# A minibinder against a methyltransferase domain-containing protein

The target was a methyltransferase domain-containing protein.

Target sequence: MRKPAASPRKRKTAEAVHPFDEAHGVETSGLIPAASLTTGHPNDEHITAYYGVAPSILRSLIDRWLGSQPSHSIERVTFVDIGAGKGRGILVASEYPFKQVIGIELNPALAALAQRNVTHWVATQPHLAPINLMEQDATEFYFPSTPCLLFLFHPFEAPVLNKLLRRIEIQFANRPATLDLLYVNSEHANLVDAHPAFTRLFFGPVPMSPEDHAADLAAIAEQTMYGSTGDEECAIYRYTGRAKTKTG

Starting binder sequence: MKIKEPVYFDTYMDVYDYLDKYDDVEVLDIEVNGDELIIYIRVDDSDDIIPVVLRLTEEDKKKMQ

Predicted structure:
Amino acid sequence: MRKPAASPRKRKTAEAVHPFDEAHGVETSGLIPAASLTTGHPNDEHITAYYGVAPSILRSLIDRWLGSQPSHSIERVTFVDIGAGKGRGILVASEYPFKQVIGIELNPALAALAQRNVTHWVATQPHLAPINLMEQDATEFYFPSTPCLLFLFHPFEAPVLNKLLRRIEIQFANRPATLDLLYVNSEHANLVDAHPAFTRLFFGPVPMSPEDHAADLAAIAEQTMYGSTGDEECAIYRYTGRAKTKTG
Amino acid sequence: MKIKEPVYFDTYMDVYDYLDKYDDVEVLDIEVNGDELIIYIRVDDSDDIIPVVLRLTEEDKKKMQ
Repeated sequence: MRKPAASPRKRKTAEAVHPFDEAHGVETSGLIPAASLTTGHPNDEHITAYYGVAPSILRSLIDRWLGSQPSHSIERVTFVDIGAGKGRGILVASEYPFKQVIGIELNPALAALAQRNVTHWVATQPHLAPINLMEQDATEFYFPSTPCLLFLFHPFEAPVLNKLLRRIEIQFANRPATLDLLYVNSEHANLVDAHPAFTRLFFGPVPMSPEDHAADLAAIAEQTMYGSTGDEECAIYRYTGRAKTKTG
Repeated sequence: MKIKEPVYFDTYMDVYDYLDKYDDVEVLDIEVNGDELIIYIRVDDSDDIIPVVLRLTEEDKKKMQ
């Protein structure tokens, strides 16, 4: 009777660096569990883990949004990253000719790191749009009067998402078709689908580039709680407003 | 079902704070006139409709252009 083979050697902990970071000299890599992100804020229990969006997915969604014939030219649109984390999303978005790019991050440590990344990016990389990083609760953010493209990489559970959607509906009530939404890892897409003021423009899997997928696999290999399929379920929405009704 | 007396606010933040007091808020409709934003809501287990009225400032009106 042969003895079973020795157990596989335990993996050493090492932080994988995304190729985006190496190419641009920024620090947007890594996975941070939700428990490590709490700030004492009332919304802490509804936040999700930090992980930077695959650059190829965000670029694909922005390109698809451009092809959807948005109501305004991109140069008039403010891009808003809800839950900016370390800032990868706003850096990628700044390569497009948006009027401006805003990142909103509640966690002070992530916001400080994102600001360092923005400062380095502006000094060293080509970019087309100015970037403003804000440390605040996204549900307290007052959107600018410009057309907006919102970006969500699953930053909230359902209760906070519902609150955000309600505030959008109220703020944009008289300017329909001036807010669009990119939703990556769209776990709560059903809430937006059910919302009478939003119209879905796209829903389905969006593949990563092979480079981004390999980077995800490398990052996940350092822990066992998450997997990568080489895509993300995504959706694109337009705030179209409610159909006009006559009351009373 | 009953339409209750309107409640009035002068800022968006006051409207949001009012709505946050309820466990469940359903927005039924929003009407906009030149001076007011009227948000019809149903809250919690009630079938009653509450008109929440936001009086728009001149600055608010400029943002809507």

All structures and outcomes described here were computed, and no affinity was measured.

## The binder's sheet

Mutating Val32 to Leu, on the binder's second strand, was predicted to be neutral. Both side chains lay against the target's Asn174, so the extra carbon brought no new partner. The starting design remained the parent, the best design so far and the basis for the next mutant.

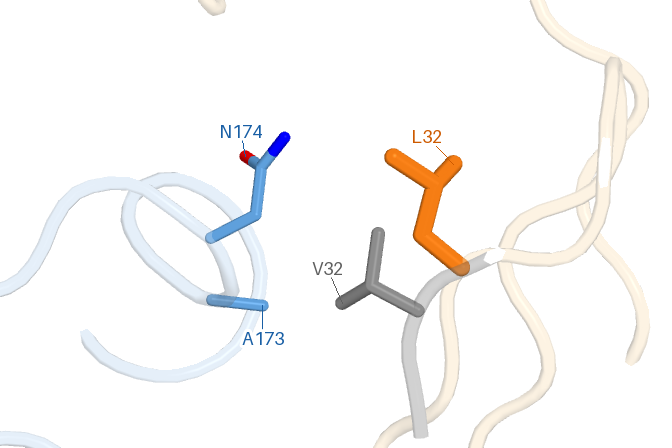
Binder Val32 to Leu near target Ala173 and Asn174, with the old side chain in gray, the new in orange and target residues in blue. Throughout, dashed lines are the polar contacts of just the one model drawn; the description keeps to bonds found in a majority of the models.

Changing Ile39 to Lys, on the third strand, was predicted to be strongly deleterious. The isoleucine had rested on the target's Ile170, and the mutant could not be placed reliably. With the neighboring side chains unchanged, this hydrophobic spot probably could not accommodate a charge.

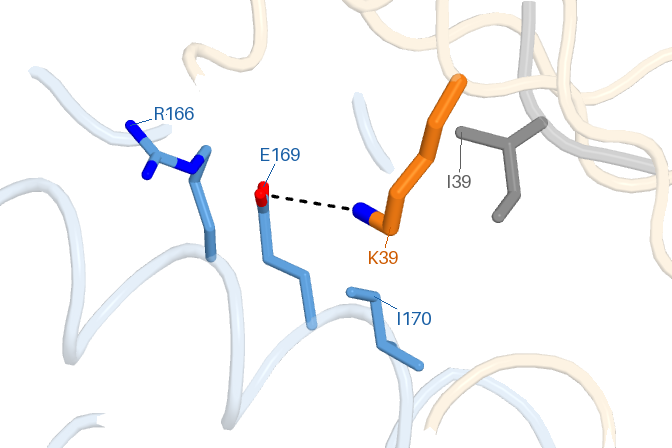
Binder Ile39 to Lys, with target Arg166, Glu169 and Ile170.

The mutant carrying Ile30 to Lys came out far behind in the prediction. On the second strand, Ile30 had covered the target's Glu169, Ile170 and Ala173, whereas lysine gave no dependable binding mode. Despite the nearby glutamate, a long charged side chain seemed ill suited to this largely nonpolar patch.

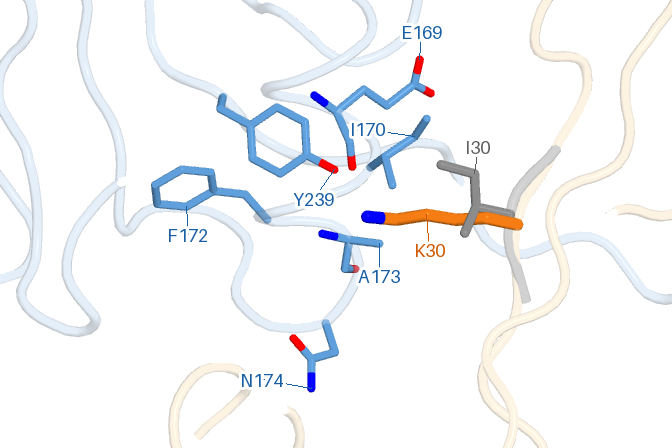
Binder Ile30 to Lys, overlaid on the parent's pose, with target Glu169, Ile170, Ala173 and Asn174.

Replacing Tyr40 with Phe on the third strand was predicted to be harmless, though no improvement. Neither ring kept a lasting contact with the target, so the hydroxyl was apparently dispensable. The parent stayed the same.

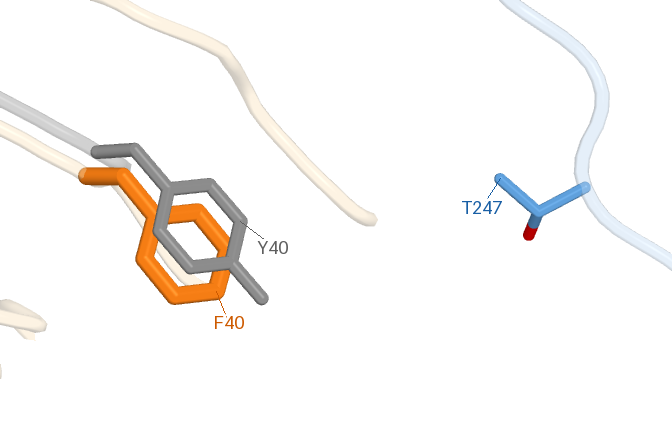
Binder Tyr40 to Phe, with target Thr247.

## The first helix and its surroundings

Together, Thr11 to Ser in a loop and Val52 to Ile on the fourth strand were predicted to be beneficial, and this mutant became the parent. Neither position touched the target consistently, before or after. Elsewhere, the binder's Met13 gained contact with target Tyr142, and its Met64 formed a backbone-to-backbone hydrogen bond with target Ser145. Binder Lys63 and Met64 stopped packing against target Ser145 and Asn174, respectively. The benefit was presumably indirect and could not be assigned to either mutation.

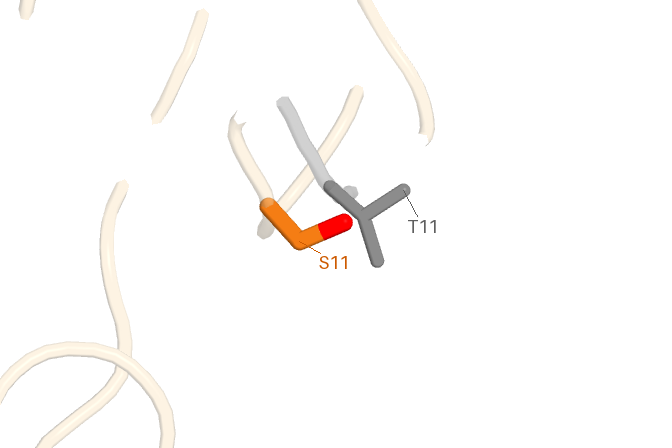
Binder Thr11 to Ser, with no target residue close enough to be drawn.

Combining Leu19 to Glu in the first helix with Val27 to Tyr on the second strand was expected to hurt severely. Leu19 had only grazed the target's Arg166 and Ile170. Val27 had sat against target Arg166 and Glu169, with its backbone hydrogen-bonded to target Arg242. No credible complex emerged for the mutant. A charge beside Ile170 or a bulky ring in the valine's place could each have been responsible.

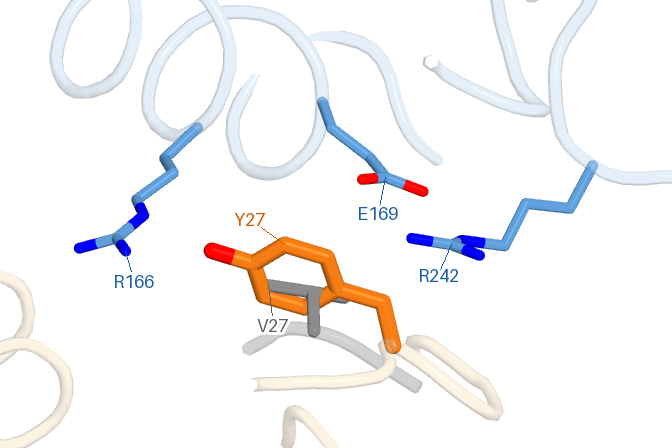
Binder Val27 to Tyr, with target Arg166, Glu169 and Arg242.

A mutant with Met13 to Val and Tyr16 to Leu in the first helix, plus Asp29 to Glu on the second strand, came out behind in the prediction. Val13 retained the target's Tyr142 but no longer reached Glu140. Leu16 lay against target Tyr142, Arg167 and Ile170 but, lacking a hydroxyl, lost the tyrosine's hydrogen bond to the Arg167 backbone. Position 29 stayed peripheral. The binder shifted and gained contacts, including a hydrogen bond from its Asp17 to target Tyr142, but its Tyr12, Val27 and Ile30 lost their packing on target Tyr142, Arg166 and Ile170, respectively. The losses apparently outweighed the gains.

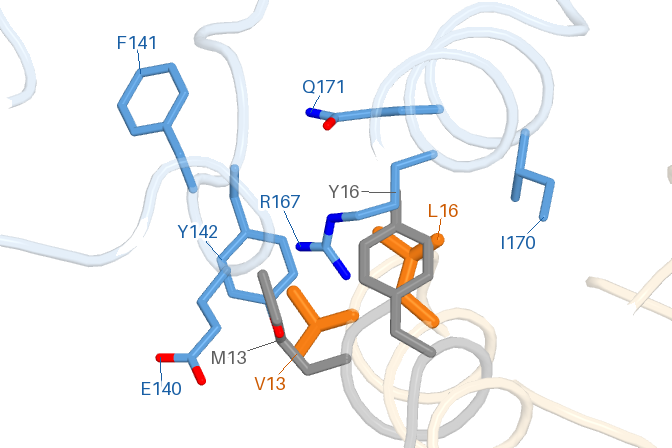
Binder Tyr16 to Leu and Met13 to Val, with target Glu140, Tyr142, Arg167 and Ile170.

Tyr16 to Trp, paired with Ile30 to Glu, was predicted to be very harmful. Both original residues had contacted the target's Ile170, and without them the binder found no convincing placement. Glutamate would bring a negative charge close to target Glu169, while tryptophan might not fit the tyrosine's site. The two effects were not separated.

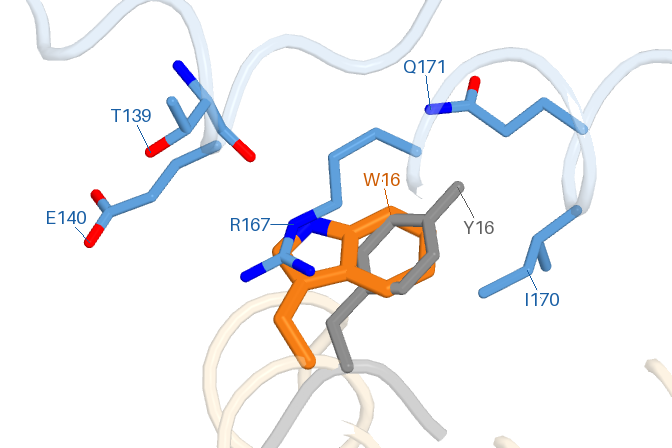
Binder Tyr16 to Trp, with target Arg167, Ile170 and Gln171.

Introducing Tyr16 to Arg along with Lys63 to Tyr, in the second helix, left the mutant far behind in the prediction. Tyr16 had packed against the target's Arg167 and Ile170, and Lys63 against its Tyr142, but the mutant's position was too uncertain to assign contacts. Repulsion between the new arginine and target Arg167 was plausible, although the change at position 63 may have contributed.

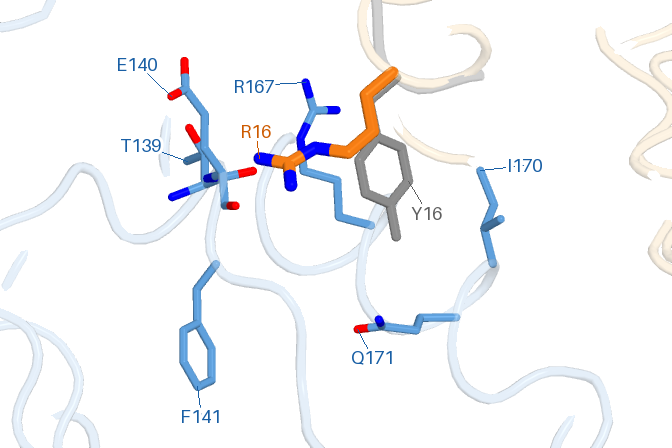
Binder Tyr16 to Arg, overlaid on the parent's pose, with target Glu140, Arg167, Ile170 and Gln171.

The loop mutation Asp10 to Thr was predicted to be helpful and was carried forward into a new parent. It removed a negative charge just before the first helix. Neither residue engaged the target steadily, so the contacts did not explain the gain.

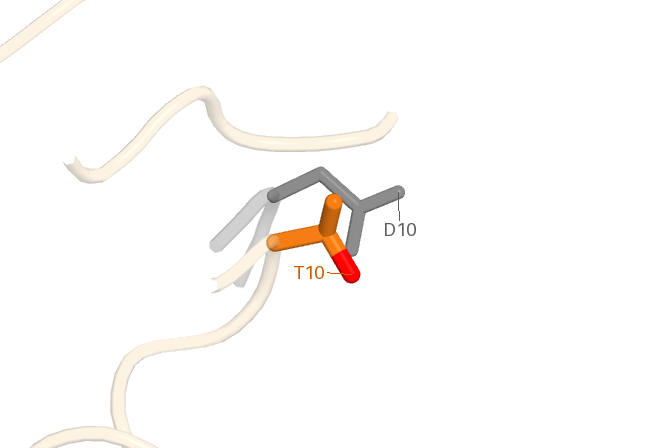
Binder Asp10 to Thr, with no target residue near enough to be shown.

## The sheet and helices around target Ile170, Asn174 and Tyr142

Val32 to Glu together with Ile39 to Lys was expected to hurt. Val32 had been touching the target's Ala173 and Asn174, and the glutamate kept neither contact. Lys39 exchanged packing on target Ile170 for a hydrogen bond to its backbone. As the binder moved, its Asp20 gained a salt bridge to target Arg166, but its Tyr16 and Val27 lost their hydrogen bonds to target Arg167 and Arg242. Lysine could thus find a polar partner here, though the rearrangement seemed to cost more than it returned.

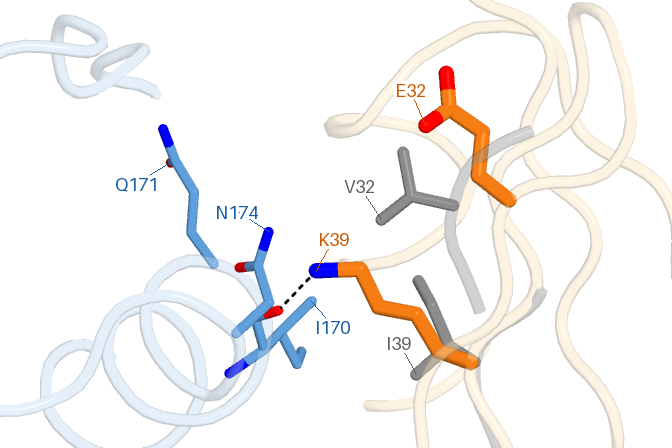
Binder Val32 to Glu and Ile39 to Lys, with the parent overlaid on the new pose, near target Ile170, Gln171 and Asn174.

The helix mutations Asp20 to Ser and Met64 to Glu were jointly predicted to be highly deleterious. Ser20, short and uncharged, could not preserve the salt bridge to the target's Arg167. Glu64 lost both the methionine's packing on target Pro144 and its backbone hydrogen bond with Ser145. The hydrogen bond from binder Asp60 to target Tyr142 also disappeared. Both helices had given up contacts, so neither mutation could be blamed alone.

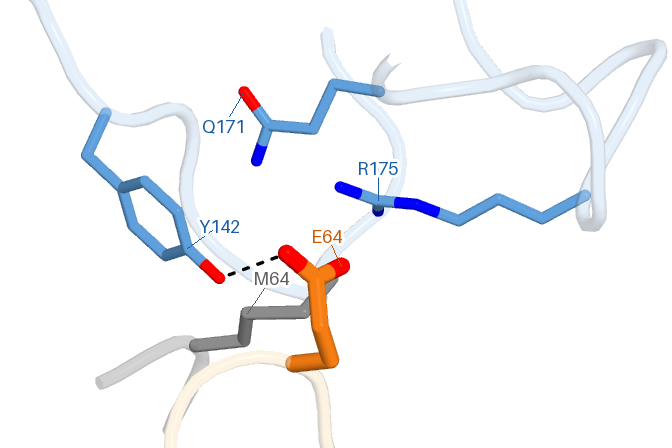
Binder Met64 to Glu, with the parent overlaid on the new pose, near target Tyr142, Gln171 and Arg175.

With Ile30 to Ala, Val32 to Glu and Ile39 to Lys combined, the mutant came out ahead in the prediction and became the parent. The binder shifted, bringing Ala30 against the target's Ala173 and Asn174, while Glu32 merely brushed Asn174. Lys39 now packed on target Ile170 and hydrogen-bonded to both that residue's backbone and Asn174. The backbones of binder Tyr12 and Leu19 gained hydrogen bonds to target Tyr142 and Arg166, although binder Tyr16 lost its bond to the Arg167 backbone.

Only Ala30 distinguished this mutant from the earlier Glu32 and Lys39 combination, so it made the difference in that background. The smaller side chain probably let the sheet settle where the lysine could use both its hydrocarbon stem and its amino group. Alanine was not tested alone.

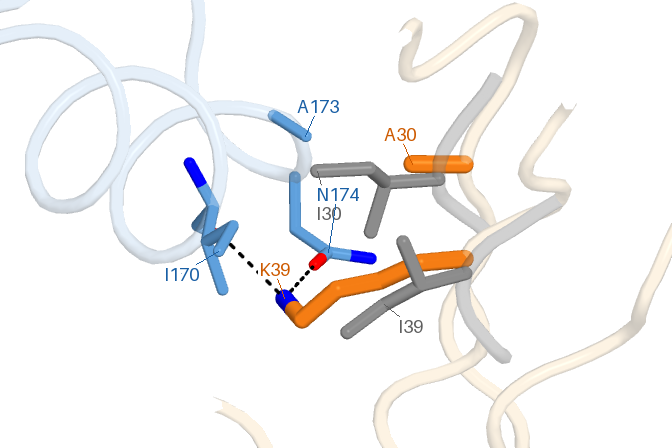
Binder Ile30 to Ala and Ile39 to Lys, with the previous parent overlaid on the new pose, near target Ile170, Ala173 and Asn174.

Lengthening Asp60 to Glu in the second helix was predicted to be neutral, and the mutation was not retained. Either acid packed against and hydrogen-bonded to the target's Tyr142, suggesting some latitude in length. A new backbone hydrogen bond from binder Met13 to that tyrosine brought no clear advantage.

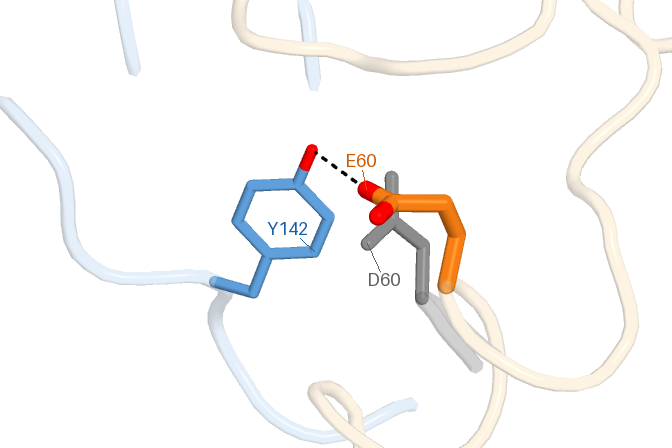
Binder Asp60 to Glu, with target Tyr142.

The combination of Asp20 to Thr, Glu32 to Gln and, on the third strand, Leu37 to Arg was expected to hurt badly. Asp20 had formed salt bridges with the target's Arg166 and Arg167, Leu37 had rested on target Asn174, and Glu32 had hardly touched it. The mutant had no trustworthy docked arrangement. Removing two acids and adding a base plausibly suited this arginine-rich surface poorly, but the individual effects were unresolved.

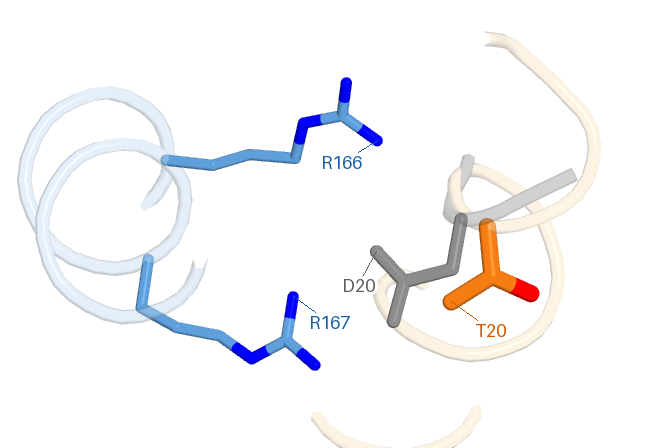
Binder Asp20 to Thr, overlaid on the parent's pose, with target Arg166 and Arg167.

Asp20 to Glu with Ala30 to His came out far behind in the prediction. Although it kept the charge, Glu20 only skimmed the target's Lys163, Arg166 and Arg167, and the salt bridges were gone. His30 still lay against target Ala173 and Asn174, but binder Tyr16 lost a hydrogen bond to target Gln171. The longer acid may have been misaligned, or the histidine's bulk may have disturbed the fit.

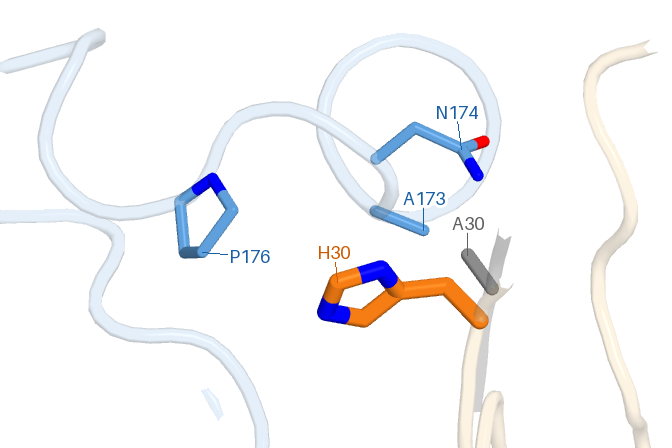
Binder Ala30 to His, with target Ala173, Asn174 and Pro176.

Glu31 to Leu on the second strand, combined with Asp60 to Ala, was predicted to be harmful. Position 31 kept its hydrogen bond to the target's Asn174, which was made through the binder's backbone. Ala60 could not form the aspartate's hydrogen bond and scarcely reached target Tyr142, and binder Tyr12 also lost its backbone bond to that residue. This pointed toward position 60, without excluding a cost from Leu31.

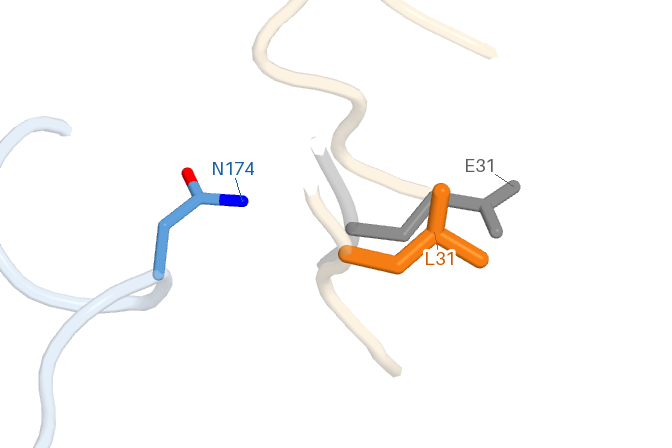
Binder Glu31 to Leu, with target Asn174.

## The interface as a whole

The best design carried Asp10 to Thr, Thr11 to Ser, Ile30 to Ala, Val32 to Glu, Ile39 to Lys and Val52 to Ile. It came out far ahead of the starting design in the prediction, with a confidently modelled interface.

Final binder sequence: MKIKEPVYFTSYMDVYDYLDKYDDVEVLDAEENGDELIKYIRVDDSDDIIPIVLRLTEEDKKKMQ

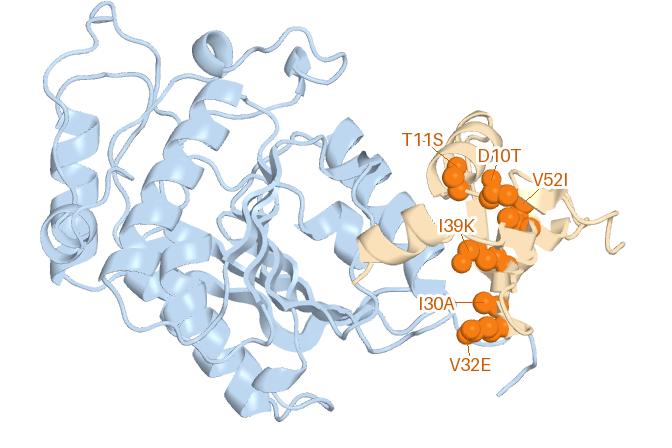
The final complex, with the target in pale blue, the binder in pale orange and side chains differing from the start as orange spheres.

The predictions favored a binder that covered the target's Ile170 and satisfied the polar groups around it. Binder Tyr12, Tyr16 and Leu19 supplied aromatic and aliphatic cover, with Tyr16 also hydrogen-bonding to target Gln171. Aspartate at binder position 20 paired with target Arg166 and Arg167, while binder Glu26 paired with target Arg242. Around target Tyr142, the favored arrangement included binder Met13, Lys63 and Met64, with an acid of either length at position 60.

On the binder's sheet, the predictions favored a compact Val27 against target Glu169 and Ala173, and a small Ala30 together with Glu32 and Lys39, the lysine linking target Ile170 and Asn174. They disfavored Lys39 while Ile30 remained, and charged or ring-bearing side chains at position 30. Every mutant that replaced binder Tyr16 or Asp20 also fell behind, making both worth preserving, although those replacements were only tested alongside other mutations.